The binder covers a patch of helices and loops on phenylphosphate carboxylase subunit delta from a Planctomycetota bacterium. This surface brings together parts of the target that lie far apart in sequence, and it mixes charged side chains with nonpolar ones and several glycines.

Target sequence: MTISNELRARLARVRLLLLDVDGVMTDGRLYFDAEGRETKVFHAQDGAGLVYWKRAGFISGFLSGRDAPAVRKRAEDLHVQELHLGKKRKIATLHEICERYGLGLDEVCYVGDDFLDLEVLRVVGVPITVPGARPQVKEVCCYVTQTPEGQGAVREIAELLLDAKGLLDEIVACSGLPPEALSPEEAAQ

The binder is a 65-residue minibinder with two helices.

Starting sequence: SYMSEKERGEEKGRKARRKLEYQQLAFRAGLIEKFLKLMRKTISKKTLEILEKALKRTRKEMKEV

Modelled complex:
Amino acid sequence: MTISNELRARLARVRLLLLDVDGVMTDGRLYFDAEGRETKVFHAQDGAGLVYWKRAGFISGFLSGRDAPAVRKRAEDLHVQELHLGKKRKIATLHEICERYGLGLDEVCYVGDDFLDLEVLRVVGVPITVPGARPQVKEVCCYVTQTPEGQGAVREIAELLLDAKGLLDEIVACSGLPPEALSPEEAAQ
Amino acid sequence: SYMSEKERGEEKGRKARRKLEYQQLAFRAGLIEKFLKLMRKTISKKTLEILEKALKRTRKEMKEV
């Protein structure tokens, strides 16, 4: 993958990976059963990517305009540090998170796919989107994943960040640790 | 003074940032340390060199926070 030295430097500064859910971690489809209950399909590789990001000592979060039980379950299983659902104005939540951790906006990577995400994408240090995103969203992003939404796009982003930091080799080296030796937090996927 | 509340807010932010940086580095160092403790005898020399270098770098960064 060929990225500019400027983009690599921006990626290396990131300490918070903040994710929209629908159309980023999912393929954007809505699955309803006969009783109107919604389910979601997540890709296992995204979970692994977030575990590696967390193991490197960094923060992840979900920031969604919707509040679905499946998202809470996914965040709980992965021990995501920041879970923000049902947020109609994402920019306010972004500022709250940054203040809590003492982060500059240049240390945030946000991944979004639709117009609700534009306020956040315009101000973060690393605005990223996915192939299925609206054209207007792609225009304000510094990177569009090669992997489609819901198919491992977040895994690609996690590795991109870790590689820019020079940490991917040590993560690969540590991948042999037996699962039983990890705490629940360290083992979460 | 008029600036004391702003100065207090800026110091709180810097303190939160330093705490975050230290916690992140400590977590990473701890994971590397656990891996080495459990796997040292079974990993390649190349893998050992990567992890020992990473641990040394991480500990140095922790002292600089």
């Amino acid at each position: 993958m060929t990225i500019s030295n400027e983009l690599r430097a921006r990626l290396a500064r990131v300490r918070l990976l903040l994710l929209d859910v629908d159309g980023v971690m999912t393929d954007g489809r809505l699955y309803f059963d006969a009783e109107g209950r919604e389910t979601k399909v997540f890709h296992a590789q995204d979970g692994a990517g977030l575990v590696y990001w967390k193991r490197a000592g960094f923060i992840s979060g979900f920031l969604s305009g919707r509040d679905a039980p499946a998202v809470r379950k996914r965040a709980e299983d992965l021990h995501v540090q920041e879970l923000h659902l049902g947020k109609k104005r994402k920019i306010a939540t972004l500022h709250e998170i940054c203040e809590r951790y003492g982060l500059g906006l240049d240390e945030v990577c946000y991944v979004g796919d639709d117009f609700l995400d534009l306020e956040v994408l315009r101000v973060v240090g690393v605005p990223i989107t996915v192939p299925g995103a609206r054209p207007q969203v792609k225009e304000v992003c510094c990177y569009v994943t090669q992997t489609p939404e819901g198919q491992g796009a977040v895994r690609e982003i996690a590795e991109l960040l870790l590689d820019a930091k020079g940490l991917l080799d040590e993560i690969v080296a540590c991948s042999g640790l037996p699962p039983e030796a990890l705490s629940p937090e360290e083992a979460a996927q | 003074s008029y600036m004391s509340e702003k100065e207090r807010g800026e110091e709180k932010g810097r303190k939160a940032r330093r705490k975050l940086e230290y916690q992140q580095l400590a977590f990473r160092a701890g994971l590397i340390e656990k891996f080495l403790k459990l796997m040292r005898k079974t990993i390649s020399k190349k893998t050992l060199e990567i992890l020992e270098k990473a641990l040394k770098r991480t500990r140095k960064e922790m002292k600089e926070v």

None of these binders has been made or assayed, so all structures and effects on binding are predictions. Each mutant is built on, and compared with, the best design so far, called the baseline. Mutations always refer to binder residues.

## Mutant 1: R17->L

R17->L replaces a positive side chain in the first helix with a nonpolar one. The starting design cannot be placed reliably on the target, so the partners of R17 are unknown. Computed binding goes down, and the baseline stays. The mutant's placement is uncertain too, leaving no contacts to explain the loss.

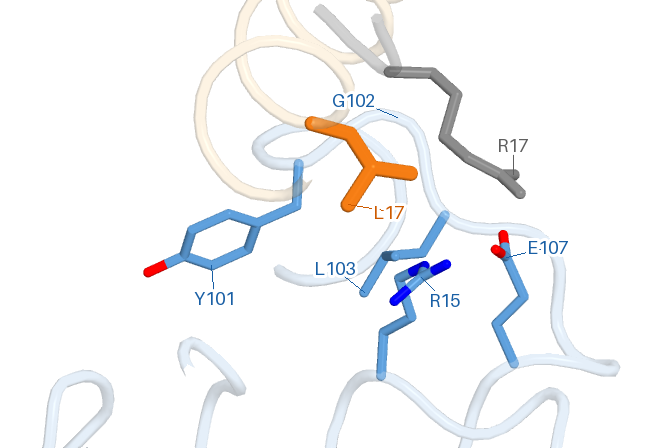
R17->L near target R15, G102 and E107, with the old side chain in gray, the new one in orange and target residues in blue. Each close-up shows one of several predicted models, with close polar atoms joined by dashes; the description keeps to bonds found in a majority of the models.

## Mutant 2: R57->M

R57->M removes a charge from the second helix, where contacts are likewise undefined. The predicted effect is negative, and arginine is kept. Methionine is also long and flexible, so the charged tip may be what matters, though there is no dependable complex to confirm it.

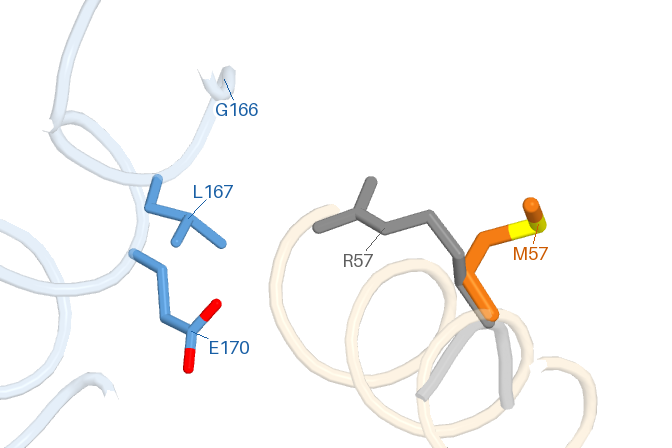
R57->M beside target G166, L167 and E170.

## Mutant 3: E21->K + L31->Y + L51->Y

This mutant reverses a charge in the first helix and exchanges a leucine for tyrosine in each helix. None of the old residues has an established partner. Predicted affinity decreases, so the set is dropped. The binding arrangement remains unresolved, and the cost cannot be assigned to any one mutation.

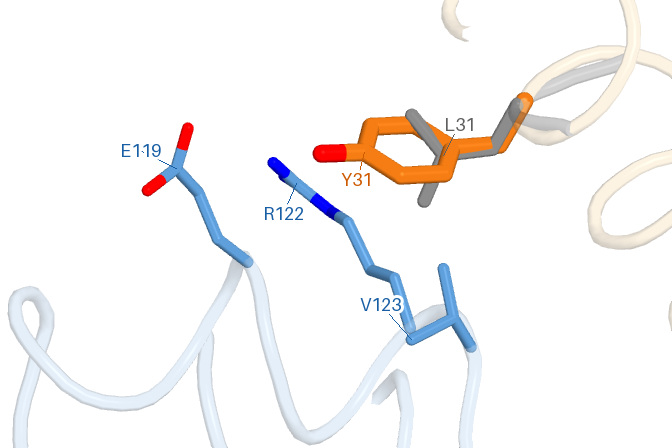
L31->Y with target E119, R122 and V123, the old binder laid onto the new pose.

## Mutant 4: A16->V + L20->Y + Q24->W

Three side chains of the first helix, all without defined contacts, become larger. Spaced four residues apart, they lie along roughly one face. The modelled interaction gets weaker, and the starting design remains the baseline. The added bulk yields no reliable placement from which to read a cause.

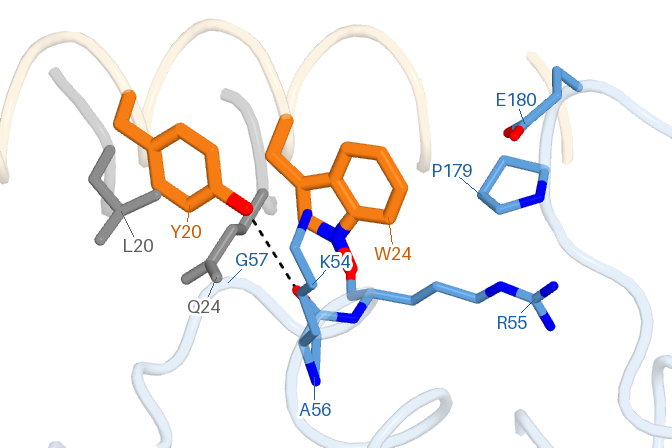
Q24->W and L20->Y with target K54, R55, G57 and P179, the old binder laid onto the new pose.

## Mutant 5: G13->T

G13->T puts a small, branched, polar side chain into the first helix, at a glycine with no assignable partner. Computed binding stays about the same, and the mutation is not kept. The binder's position is still unclear. Neither residue is a good helix former, which may be why the exchange matters little.

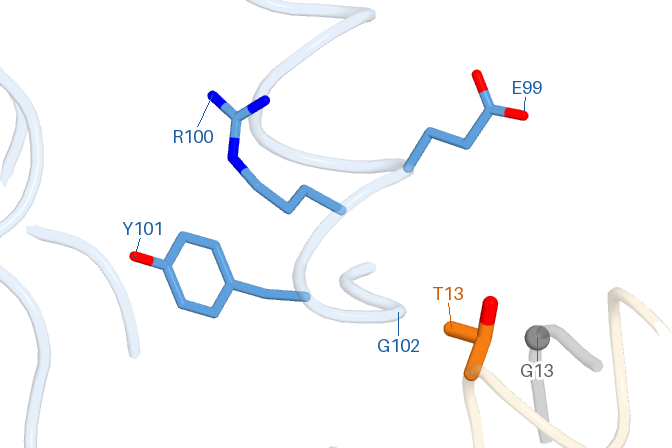
G13->T near target E99, R100, Y101 and G102.

## Mutant 6: L31->F

L31->F trades a leucine of the first helix, its contacts undetermined, for an aromatic residue. The mutation is predicted to improve binding and enters the baseline.

The binder now takes a well-defined position, with F31 against target R55, C174 and L177. A phenyl ring suits such a site, since it can lie along an arginine side chain while offering a broad nonpolar surface to cysteine and leucine. It probably spans these two segments of the target better than leucine can.

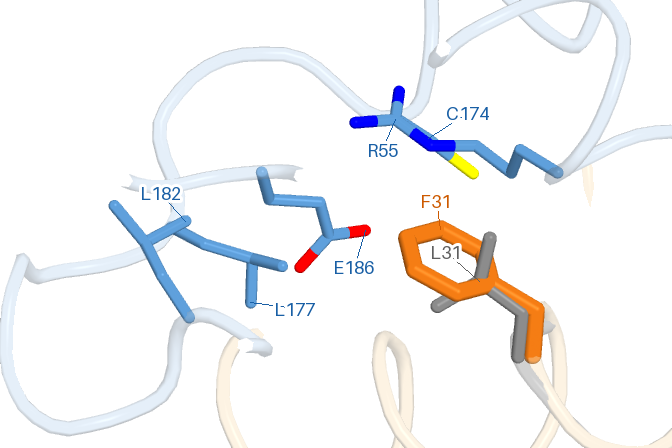
L31->F among target R55, C174, L177, L182 and E186.

## Mutant 7: F31->M

F31->M replaces the ring that touches target R55, C174 and L177 with a flexible nonpolar chain. Predicted affinity decreases, and F31 stays. The binder no longer has a dependable position. As both leucine and methionine fall short of phenylalanine, the site seems to need the ring's size or flat shape as well as its hydrophobicity.

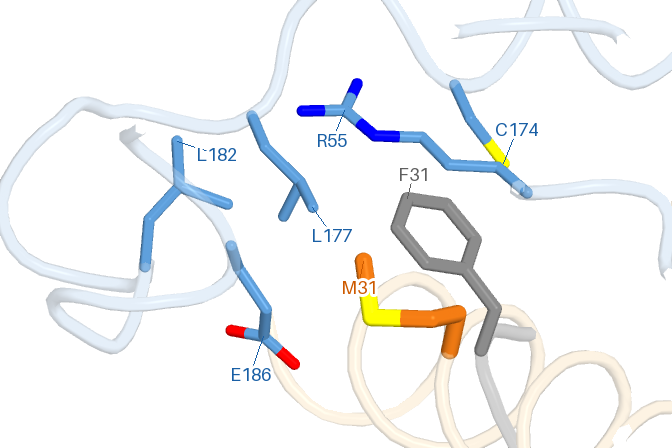
F31->M with target R55, C174 and L177.

## Mutant 8: F31->E + F35->W + A54->R

In the baseline, F31 meets target R55, C174 and L177, and F35, one turn along, shares the last two. A54 in the second helix rests against target E170. With all three replaced, computed binding goes down sharply, and the mutant is discarded.

No trustworthy complex remains. A carboxylate in the largely nonpolar site of F31 is a plausible cause, but the larger tryptophan and arginine could also crowd the interface.

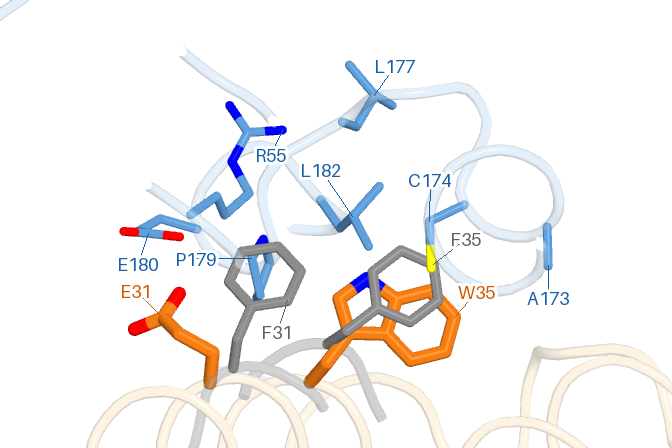
F35->W and F31->E near target R55, A173, C174 and L177.

## Mutant 9: R17->P + F27->Q + F35->M

R17 forms a salt bridge with target E107 and touches G102 and the like-charged R15. F27 lies against target R55 and G57, and F35 against C174 and L177. The predicted effect of replacing them is strongly negative, so the baseline holds.

The new contacts cannot be read with confidence. Proline lacks the amide hydrogen a helix needs, and two aromatic contacts are removed at the same time. Any of these changes could contribute.

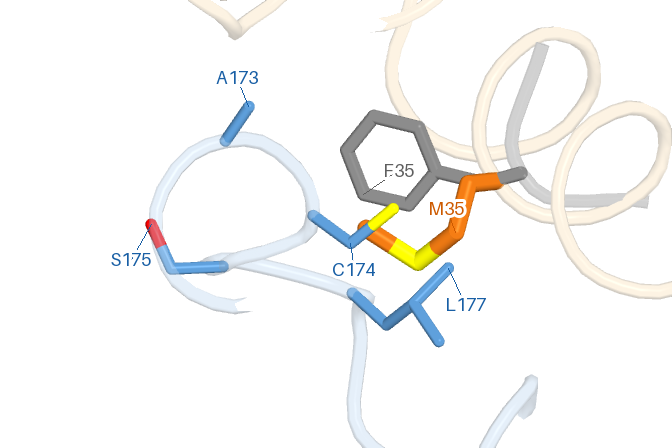
F35->M with target A173, C174, S175 and L177, the mutant laid onto the earlier design's pose.

## Mutant 10: S4->T + F27->Q + L51->A

S4 sits in a loop and has no lasting contact with the target. F27 touches target R55 and G57, while L51 in the second helix covers target E170, A173 and C174. The modelled interaction gets much weaker, and nothing is carried forward.

The binder's placement becomes uncertain, perhaps because both helices lose nonpolar surface. F27->Q is shared with the previous mutant, which makes it a suspect, but neither mutant isolates it.

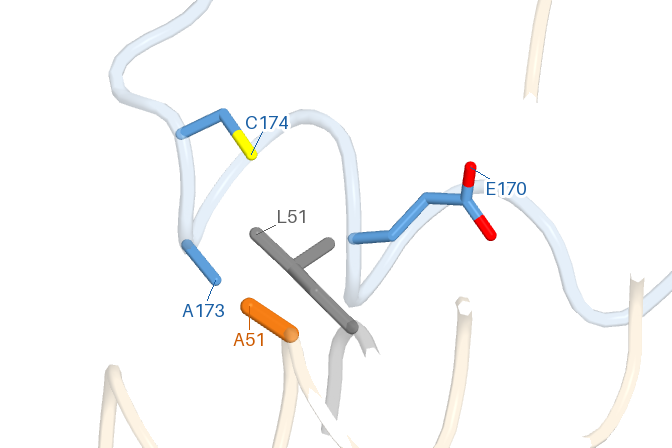
L51->A beside target E170, A173 and C174.

## Mutant 11: G30->A + T47->N

G30 in the first helix makes no persistent contact, and T47 in the second touches target A173. Computed binding goes up, and both mutations join the baseline.

A30 still has no regular partner, and N47 still meets target A173. The differences appear elsewhere: R17 gains a hydrogen bond to the backbone of target G102, and F31 reaches target P179 and L182. Meanwhile L20 leaves target Y101 and L103, and Q24 loses its hydrogen bond to target R15. Alanine favors a helix far more than glycine does and may steady the turn carrying F31, although the two mutations cannot be separated.

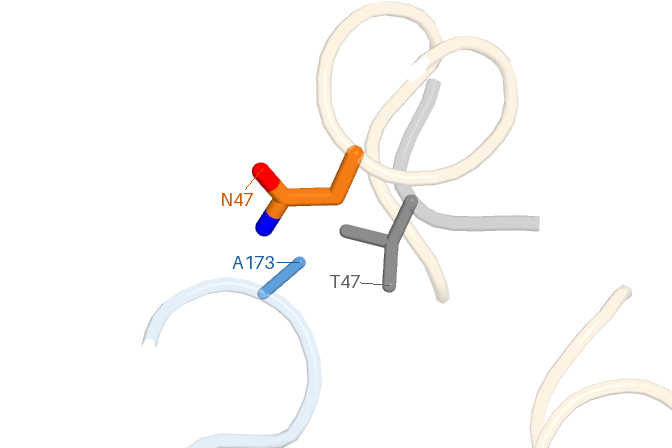
T47->N next to target A173.

## Mutant 12: E21->I + F27->Y + L51->A

E21 forms a salt bridge with target R15. In this baseline F27 touches target P179, and L51 lies over target E170, A173 and C174. Predicted affinity increases greatly, making this mutant the baseline.

The binder shifts on the target. I21 rests against target R15, Y27 lies along K54, R55 and G57, and A51 only grazes C174. L20 gains target I59, while F31 gives up C174. R17 no longer leans on target R15, settles against G102, and exchanges its hydrogen bond to that glycine for one between its own backbone and that of target Y101.

Tyrosine may suit the basic patch by pairing a flat ring with a polar tip, and the smaller A51 may allow the shift, but no single mutation can take the credit. L51->A also occurs in mutant 10, so the same mutation can accompany opposite outcomes.

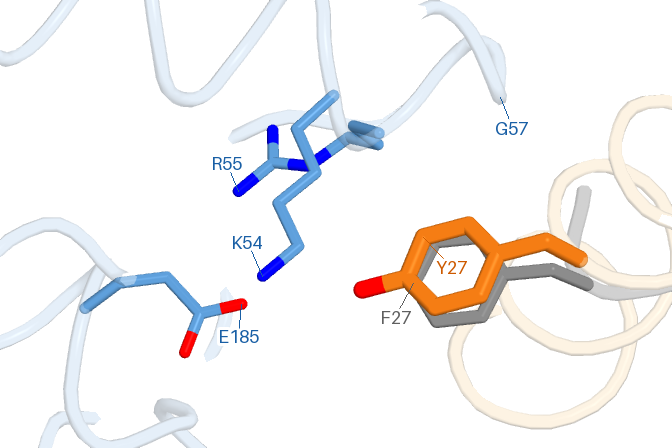
F27->Y with target K54, R55, G57 and E185, the old binder laid onto the new pose.

## Mutant 13: R17->K + N47->D

R17 pairs with target E107, touches G102 and bonds to the Y101 backbone, with R15 nearby. N47 contacts target A173. Together the mutations are predicted to impair binding, and neither is adopted.

K17 keeps the salt bridge and the glycine contact but loses the backbone hydrogen bond. D47 still touches target A173. The lost bond may matter, as may a new negative charge facing the target helix that carries D169 and E170.

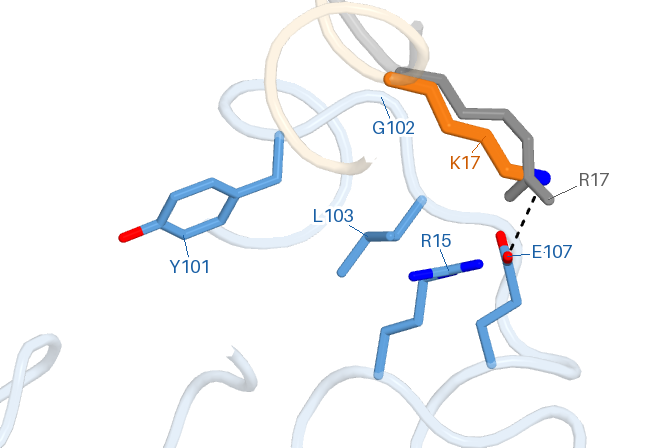
R17->K near target Y101, G102 and E107.

## Mutant 14: G13->H + R57->H

G13 just brushes target G102, and R57 makes a salt bridge with target E170. With histidine at both positions, computed binding goes down steeply, and the baseline is unchanged.

The mutant cannot be positioned with confidence. Histidine is shorter than arginine and mostly neutral, so it probably cannot maintain the salt bridge, a reading consistent with R57->M. A ring at position 13 might also crowd the target loop.

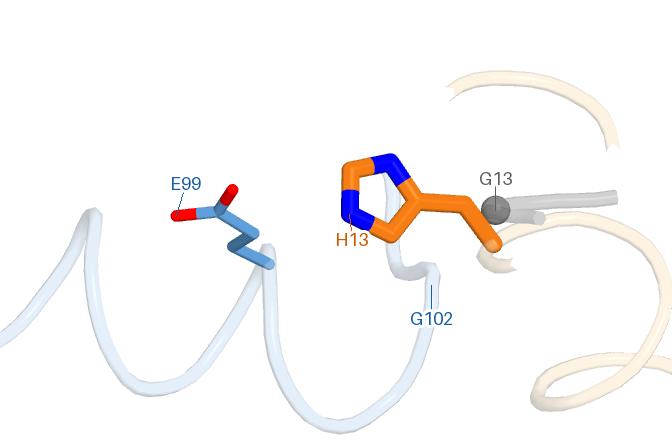
G13->H beside target E99 and G102.

## Mutant 15: R17->K + F31->S + F35->V

R17 engages target Y101, G102 and E107. F31 lies against target R55 and L177, and F35 against C174, S175 and L177. The predicted effect is large and negative, and all three residues are retained.

K17 preserves those three partners. S31, however, reaches only target R55, and V35 loses target S175. Shrinking the two rings is the likeliest cause, since it leaves less nonpolar surface to cover the loop around target L177, though the lysine may contribute.

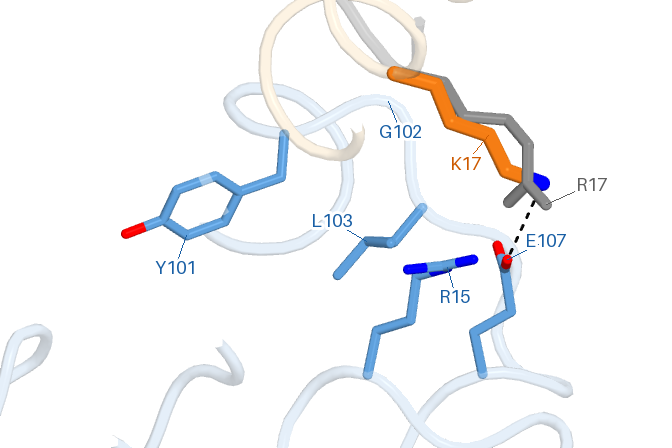
R17->K with target R15, Y101, G102, L103 and E107.

## Mutant 16: Y27->W

Y27->W enlarges the ring that lies along target K54, R55 and G57. Predicted affinity is essentially unchanged, so tyrosine stays. Of those partners W27 keeps only G57, while F31 gains a contact with target E186. These changes may offset each other, and the position appears to tolerate different aromatic rings.

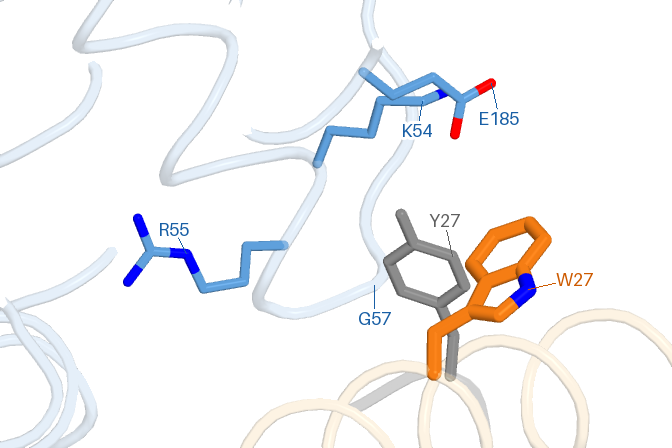
Y27->W near target K54, R55, G57 and E185.

## Mutant 17: R17->K + M39->Y

R17 contacts target Y101, G102 and E107, and M39, late in the first helix, touches target L177. The modelled interaction gets weaker, and the pair is set aside.

K17 holds those same partners, and Y39 adds target G176 to L177, so the contacts do not explain the decline. Every mutant containing R17->K falls below the baseline, which hints at a preference for arginine, but each also carries other mutations.

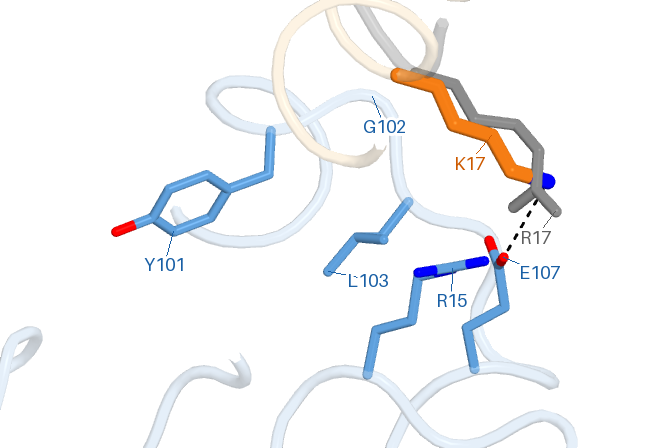
R17->K alongside target R15, Y101, G102 and E107.

## Mutant 18: F31->M + M39->I

F31 and M39 both touch target L177, and F31 also meets target R55. Both replacements are nonpolar. They are predicted to impair binding severely, and the baseline stands.

The complex is no longer well defined. F31->M alone has that consequence in mutant 7, so losing the ring probably explains at least part of the result. The share due to M39->I is unknown.

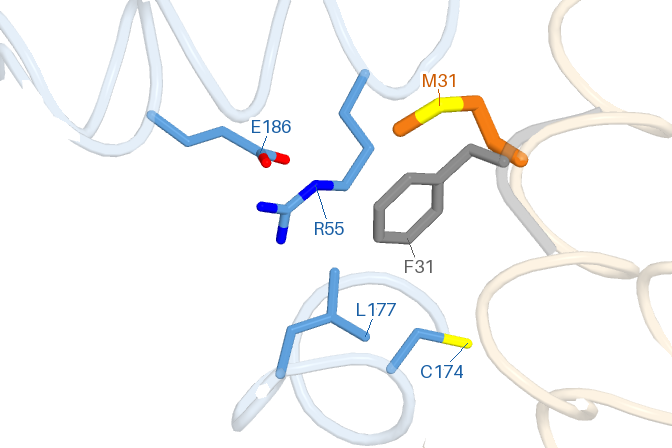
F31->M with target R55, C174, L177 and E186, the mutant laid onto the earlier design's pose.

## What the predictions favor

The best design in the series is mutant 12, with computed binding far above that of the start. It carries E21->I + F27->Y + G30->A + L31->F + T47->N + L51->A.

Final sequence: SYMSEKERGEEKGRKARRKLIYQQLAYRAAFIEKFLKLMRKTISKKNLEIAEKALKRTRKEMKEV

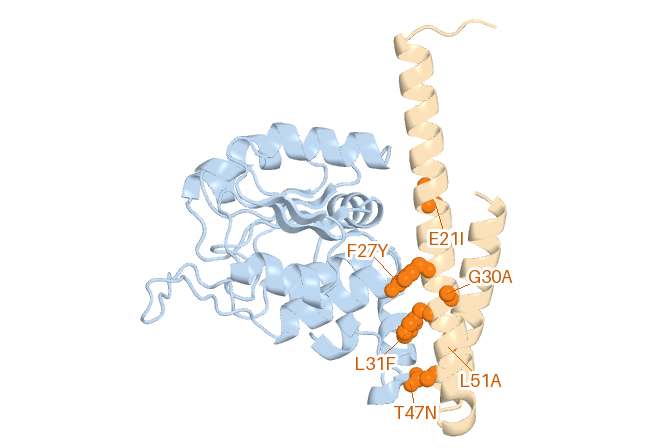
The final complex, with the target in pale blue, the binder in pale orange and side chains that differ from the start as orange spheres.

The predictions favor an aromatic and nonpolar stripe along the binder's first helix. The clearest preference is for phenylalanine at position 31, against target R55 and L177. F35, L38 and M39 also gather around target L177. Position 27 suits an aromatic ring over target G57, with tyrosine and tryptophan about equal. Earlier in the helix, L20 covers target I59, Y101 and L103, and I21 meets target R15.

Polar contacts flank this stripe. Arginine is favored at positions 17 and 57, opposite target E107 and E170 respectively. Q24 hydrogen-bonds to target R15, and R28 and K34 to the backbones of target A56 and A181, though no mutant isolates these bonds. In the second helix, the uncharged N47, I50 and A54 cover target E170 and A173. Alanines at positions 30 and 51 are supported only in combination with other mutations.

The predictions argue against replacing the ring at position 31, even with another nonpolar chain, and against removing the charge at 17 or 57. With less certainty, because the evidence comes from combined mutations, they also disfavor glutamine at 27, smaller side chains at 35 and proline within the first helix.